The target is a bacterial protein containing a DUF427 domain, and its partner here is an 81-residue helical minibinder.

Target sequence: MKAVRYGKVIADSDQTIIMEGNHYFPPVAVNRDFLEQSDFTTICCWKGEAHYYNIVVHSERNENAPWYCREPLEKTTNIRNYVAFWRGVKVE

Starting binder: DRARIERLFRKAMRQFDERLGPGGLAELNESREDIAFMFSQYISATKAMIEELGDEDPALLAELRAKLAEMKRRFEAWKAS

A model of the two together, with the target as the first chain:
Amino acid sequence: MKAVRYGKVIADSDQTIIMEGNHYFPPVAVNRDFLEQSDFTTICCWKGEAHYYNIVVHSERNENAPWYCREPLEKTTNIRNYVAFWRGVKVE
Amino acid sequence: DRARIERLFRKAMRQFDERLGPGGLAELNESREDIAFMFSQYISATKAMIEELGDEDPALLAELRAKLAEMKRRFEAWKAS
Repeated sequence: MKAVRYGKVIADSDQTIIMEGNHYFPPVAVNRDFLEQSDFTTICCWKGEAHYYNIVVHSERNENAPWYCREPLEKTTNIRNYVAFWRGVKVE
Repeated sequence: DRARIERLFRKAMRQFDERLGPGGLAELNESREDIAFMFSQYISATKAMIEELGDEDPALLAELRAKLAEMKRRFEAWKAS
């Protein structure tokens, strides 16, 4: 699986976990050169608090599109710190 | 942990009402796909909280179930609009 935005591969892995239609990428598969930390947080889908990054490629910004859970609820600890995407990030 | 679930629920409820309530929806500049994703995330999170809580706090469980029903009603109404 690849997560692509602004023509750049943001994440690439064949070890993604699929839950409720979301692809969760291992932390090591994410290209951090395109990310900056965001202060925005929400409730992660049934997994606890979600923390966010912004995607930054040259002058393009995609705010709060990557997200991950630091302290997932119960039986979802297998996706701890795994990164999922929304807001126009193509997962293919 | 009952206390953690209550904290998460109160935050989720507040965010859902702010972002996906009538005022929030009118001001959102997101695609329909992304709005549907937002609804799905709050619904799934609330379901997970119900499962994790079990029957440890019947009053909180009742609140979670009521809010879940509201979220589902709002999502269906939004999909129909």

The target's site spans the strands and loops from F40 to Y52, together with E20, N64, W67, E71 to K75, W86 and R87. All structures and changes in binding here are predictions, not measurements. Each candidate is compared with the template, the best design so far. We begin with a binder that the prediction cannot place reliably.

## Candidate 1: K11R

K11R, in helix 1, leaves predicted binding about unchanged. The arginine lies against target I43 and forms a salt bridge with E49, but the starting lysine has no reliable placement for comparison. We keep the starting design.

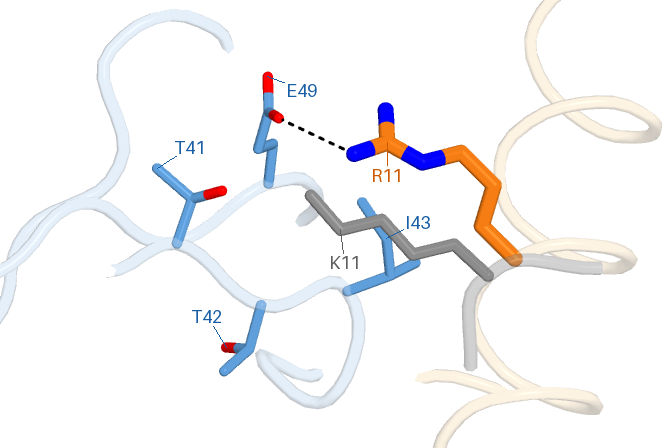
K11R near target I43 and E49, with the old side chain gray, the new one orange and target residues blue. The close-ups each come from a single predicted structure, whose polar contacts are dashed; only those that persist from model to model count as bonds in the text.

## Candidate 2: A48I

With A48I, in helix 2, predicted affinity holds level. The larger hydrophobic side chain reaches target W46 and T76, without evident benefit. The template stays.

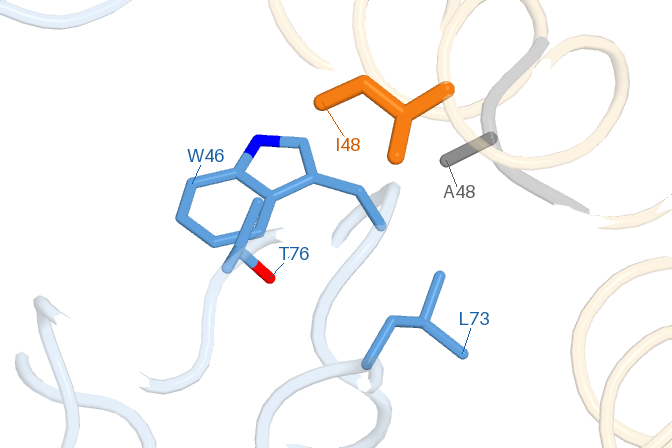
A48I with target W46, L73 and T76.

## Candidate 3: D34N and A45S

D34N and A45S, both in helix 2, are predicted to improve binding greatly. The binder now has a defined position. N34 rests on target F40 and hydrogen-bonds to R87, while S45 nestles against target C44 and C45 and hydrogen-bonds to the backbone of C45 and W46. A small hydroxyl plausibly suits that close approach, though we cannot divide the credit. This becomes the template.

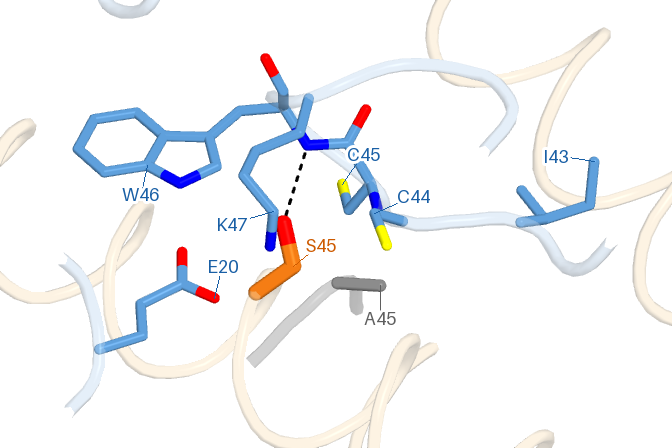
A45S with target E20, C44, C45 and W46.

## Candidate 4: K11I and S45N

K11I in helix 1 and S45N in helix 2 come out far behind in the prediction. Isoleucine still touches target I43 but cannot pair with E49. Asparagine finds backbone hydrogen bonds along target I43 to C45, yet the binder moves, and its R4 and I5 leave target L73. Either lost charge or added bulk could be responsible. We discard both.

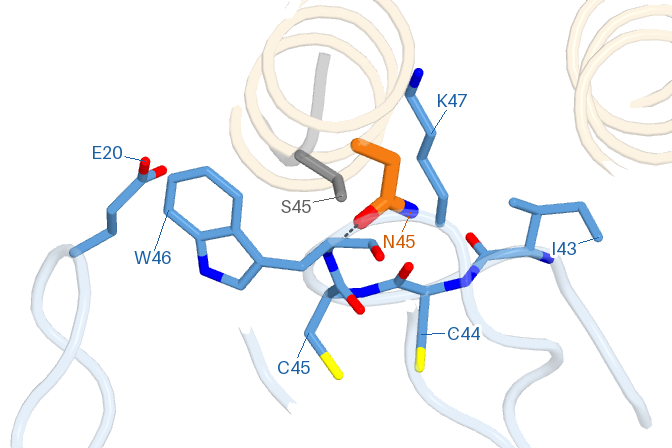
S45N with target I43, C44, C45 and W46.

## Candidate 5: I5L and M38H

For I5L in helix 1 with M38H in helix 2, the predicted effect is strongly negative. In the template, I5 meets target L73 and M38 meets T42. With one side chain reshaped and the other more polar, the binder has no dependable position, perhaps because those hydrophobic fits are disturbed.

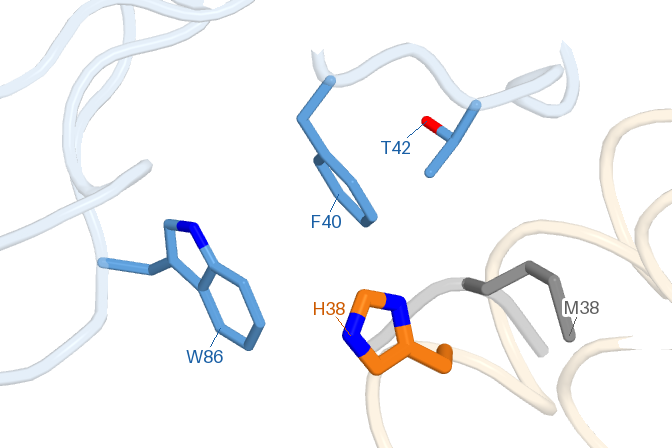
M38H with target F40, T42 and W86.

## Candidate 6: M49F and E56K

Predicted affinity falls sharply with M49F in helix 2 and E56K in the following loop. Methionine lies against target W46, whereas phenylalanine meets L73 in a displaced binder, whose Q15 and R19 lose their hydrogen bonds to target T41. Position 56 makes no lasting contact in either form. The rigid ring may fit poorly, but the charge reversal could also matter.

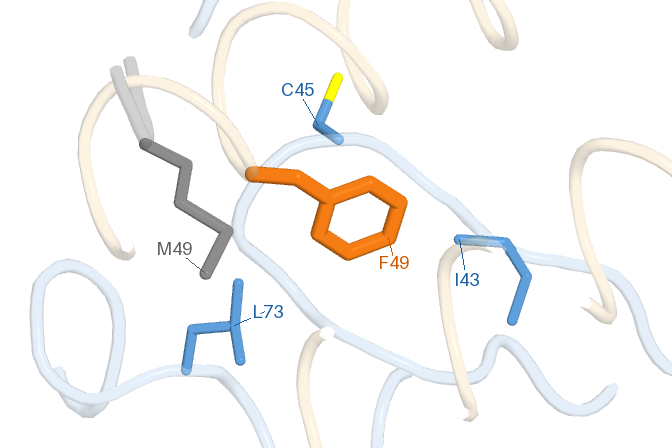
M49F with target I43, C45 and L73, the old binder overlaid on the new pose.

## Candidate 7: E52P

E52P, in helix 2, is predicted to impair binding severely. Glutamate leans on target W46 and forms a salt bridge with K75. Proline does neither, and the binder settles differently. Lacking a backbone NH, proline may also distort the helix.

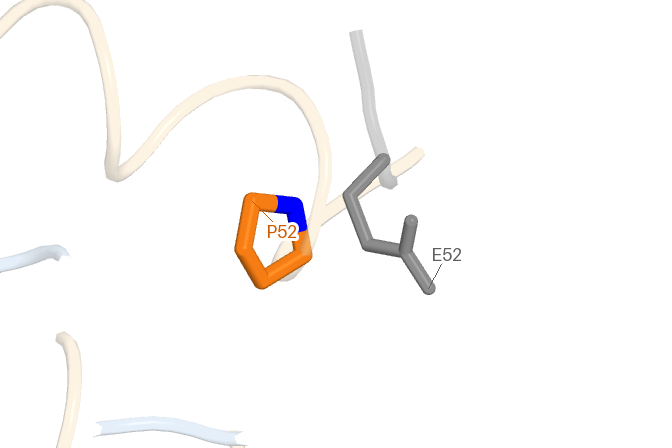
E52P, with the old binder overlaid on the new pose and no target residue near enough to draw.

## Candidate 8: N34M and T46V

N34M and T46V, both in helix 2, send predicted affinity steeply down. Methionine cannot reproduce the hydrogen bond from N34 to target R87, and valine removes the hydroxyl from a residue that only grazes target C45. The binder can no longer be placed reliably. The lost bond is a plausible cause, though an untested one.

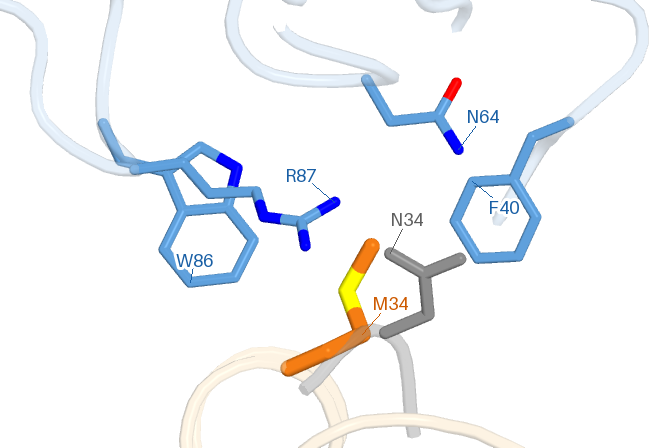
N34M with target F40, W86 and R87.

## Candidate 9: Q15T and E33I

Q15T in helix 1 and E33I in helix 2 have a large negative predicted effect. Q15 hydrogen-bonds to both the side chain and backbone of target T41, a reach threonine probably lacks. E33 lies against target W86 and pairs with R87, a charge interaction isoleucine cannot make. No trustworthy arrangement emerges.

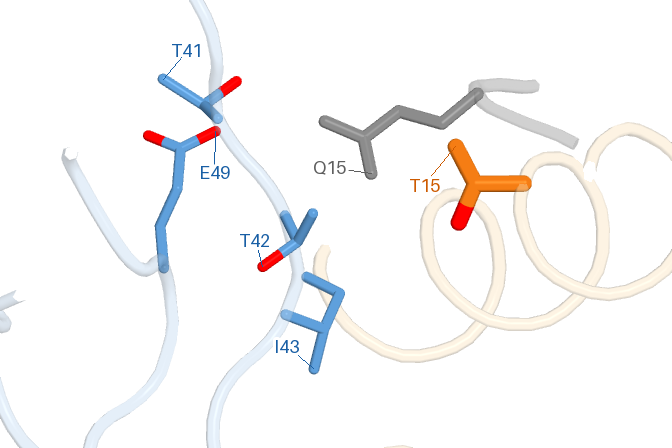
Q15T with target T41, T42 and I43.

## Candidate 10: E33Q

E33Q, at the same helix 2 position, comes out about even in the prediction. Glutamine gives up the salt bridge and only brushes target W86 and R87, so the charge appears dispensable. The template keeps E33.

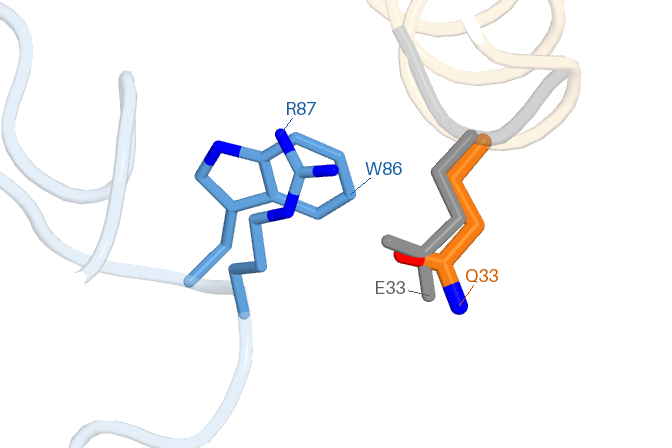
E33Q with target W86 and R87.

## Candidate 11: E33P and E52D

E33P and E52D, both in helix 2, are predicted to impair binding heavily. Proline loses touch with target W86 and R87. In the repositioned binder, D52 sits near the similarly charged target E74, where E52 had paired with K75. Helix distortion and repulsion may both contribute.

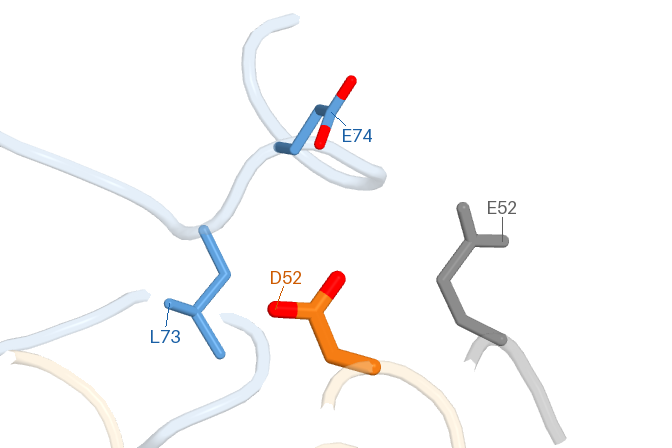
E52D with target L73 and E74, the old binder overlaid on the new pose.

## Candidate 12: E33L

With E33L alone, predicted affinity drops sharply. The glutamate's contacts with target W86 and R87 give way to an unresolved binding position. Since glutamine is tolerated, we can infer that this spot favors a polar side chain, charged or not.

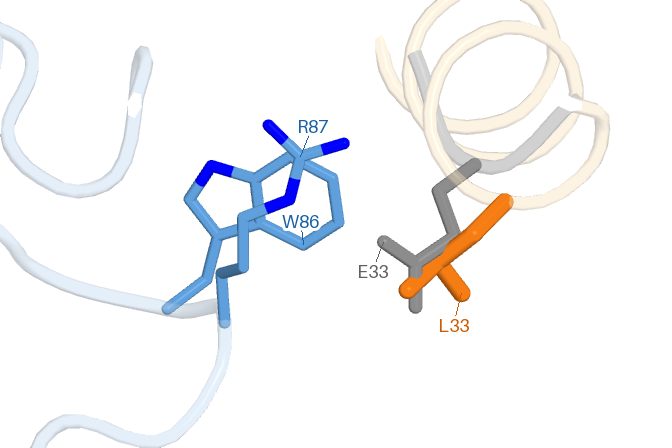
E33L with target W86 and R87, the variant overlaid on the template's pose.

## Candidate 13: F37H

F37H, in helix 2, is predicted to improve binding. Like phenylalanine, histidine sits against target Y52, W67 and W86, but it also hydrogen-bonds to Y52. A polar ring seems to suit this aromatic pocket with its available hydroxyl. Elsewhere, binder M38 gains contact with target F40, and binder S45 switches its hydrogen bonds to target K47 and the C44 backbone. This is our new template, carrying D34N and A45S forward.

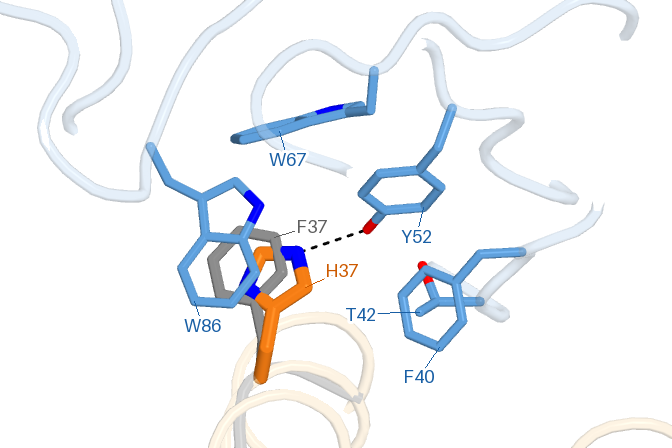
F37H with target Y52, W67 and W86.

## Candidate 14: M49Q

The predicted effect of M49Q, in helix 2, is strongly negative. Methionine covers target W46, while with glutamine the binder's position becomes uncertain. The two are similar in length, suggesting that the tryptophan needs a hydrophobic neighbor here.

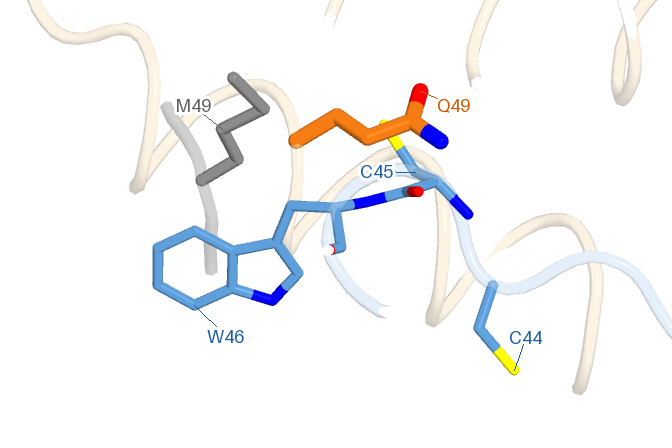
M49Q with target C44, C45 and W46, the variant overlaid on the template's pose.

## Candidate 15: I43A

I43A, in the binder's helix 2, comes out behind in the prediction. Neither side chain holds a contact with the target, so direct contacts do not explain this. Binder M38 loses target F40, and S45 trades its bond to target K47 for one to the W46 backbone. Perhaps the isoleucine supports the binder's own fold.

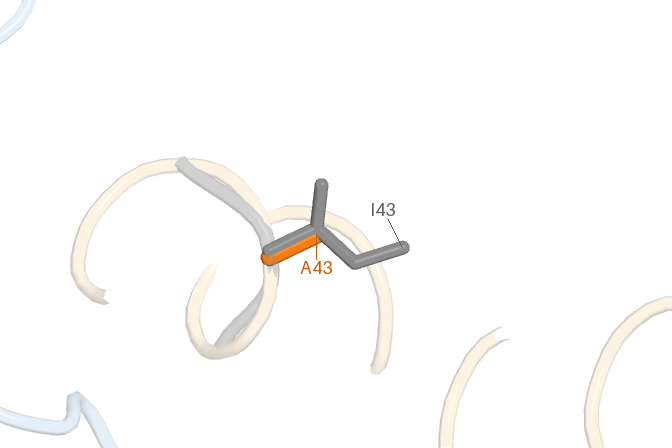
Binder I43A, with no target residue near enough to draw.

## Candidate 16: K11R and E30L

Predicted affinity falls steeply with K11R in helix 1 and E30L in the loop before helix 2. K11 meets target I43 and E49, and E30 rests on F40, but the candidate cannot be placed with any assurance. Arginine preserves the charge and was neutral earlier, on another template, so suspicion leans toward the leucine.

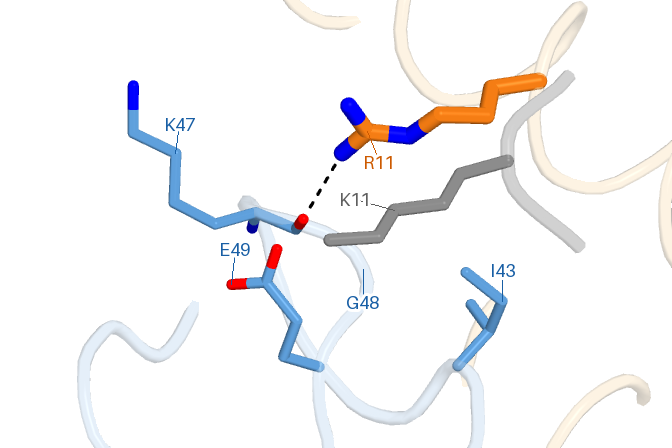
K11R with target I43, G48 and E49.

## Candidate 17: E30D and A48G

E30D in that loop and A48G in helix 2 come out far behind in the prediction, with no settled binding position. Aspartate shortens the side chain that reaches target F40. Glycine removes the methyl group touching target E20 and W46, and may loosen the helix. We cannot separate these effects.

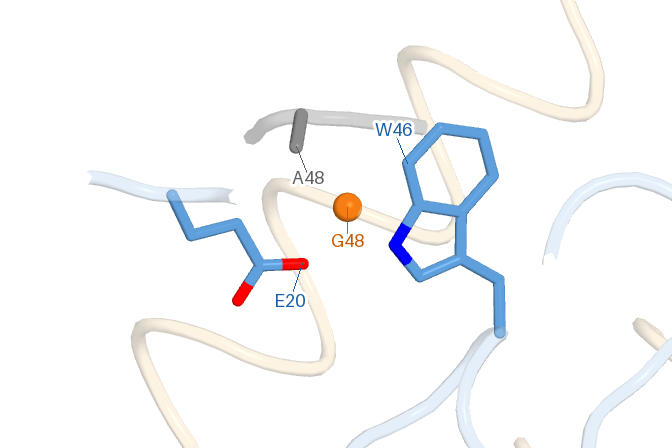
A48G with target E20 and W46, the variant overlaid on the template's pose.

## Candidate 18: K11R and E52D

K11R in helix 1 with E52D in helix 2 leaves predicted binding essentially unchanged. R11 retains the contact with target I43 and the salt bridge to E49, while D52 still touches W46 and pairs with K75. Conserving both charges seems sufficient, which points toward E33P as the problem in candidate 11. Neither replacement is adopted.

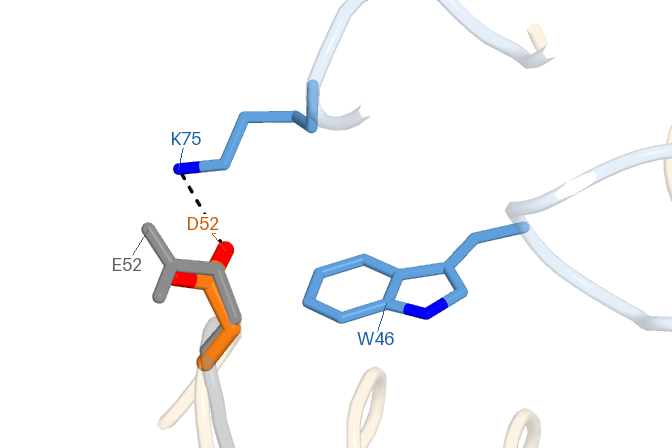
E52D with target W46 and K75.

The best design overall is candidate 13, combining D34N, A45S and F37H. Its interface is confidently modelled, and its predicted binding is far better than at the start.

Final binder: DRARIERLFRKAMRQFDERLGPGGLAELNESRENIAHMFSQYISSTKAMIEELGDEDPALLAELRAKLAEMKRRFEAWKAS

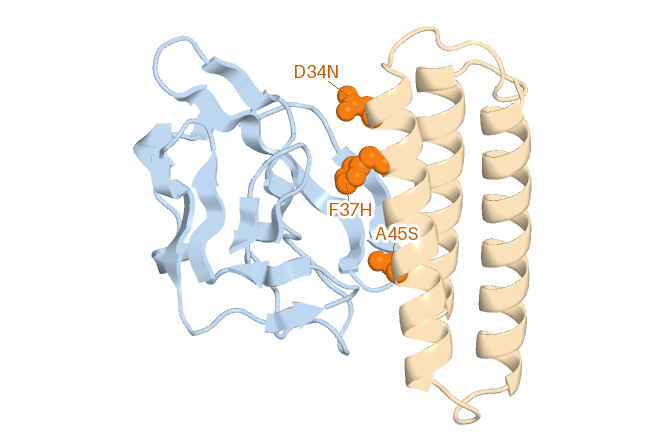
The final complex, with the target pale blue, the binder pale orange and side chains that differ from the start as orange spheres.

So what does this target want? Along helix 2, the predictions favor a hydrogen-bonding ring, H37, among target Y52, W67 and W86, and a flexible hydrophobic residue, M49, against target W46. They favor N34 beside target R87 together with a small hydroxyl, S45, at the target's C44 to K47 turn. Position 33 does best with glutamate or glutamine, and position 52 with an acid facing target K75.

On helix 1, the favored design offers I5 to target L73, a long polar Q15 to target T41, and a positive charge at position 11 to target E49, though these preferences rest largely on paired replacements.

The predictions argue against proline in helix 2, leucine at position 33, glutamine at position 49 and trimming the binder's I43, even though that residue makes no sustained contact with the target.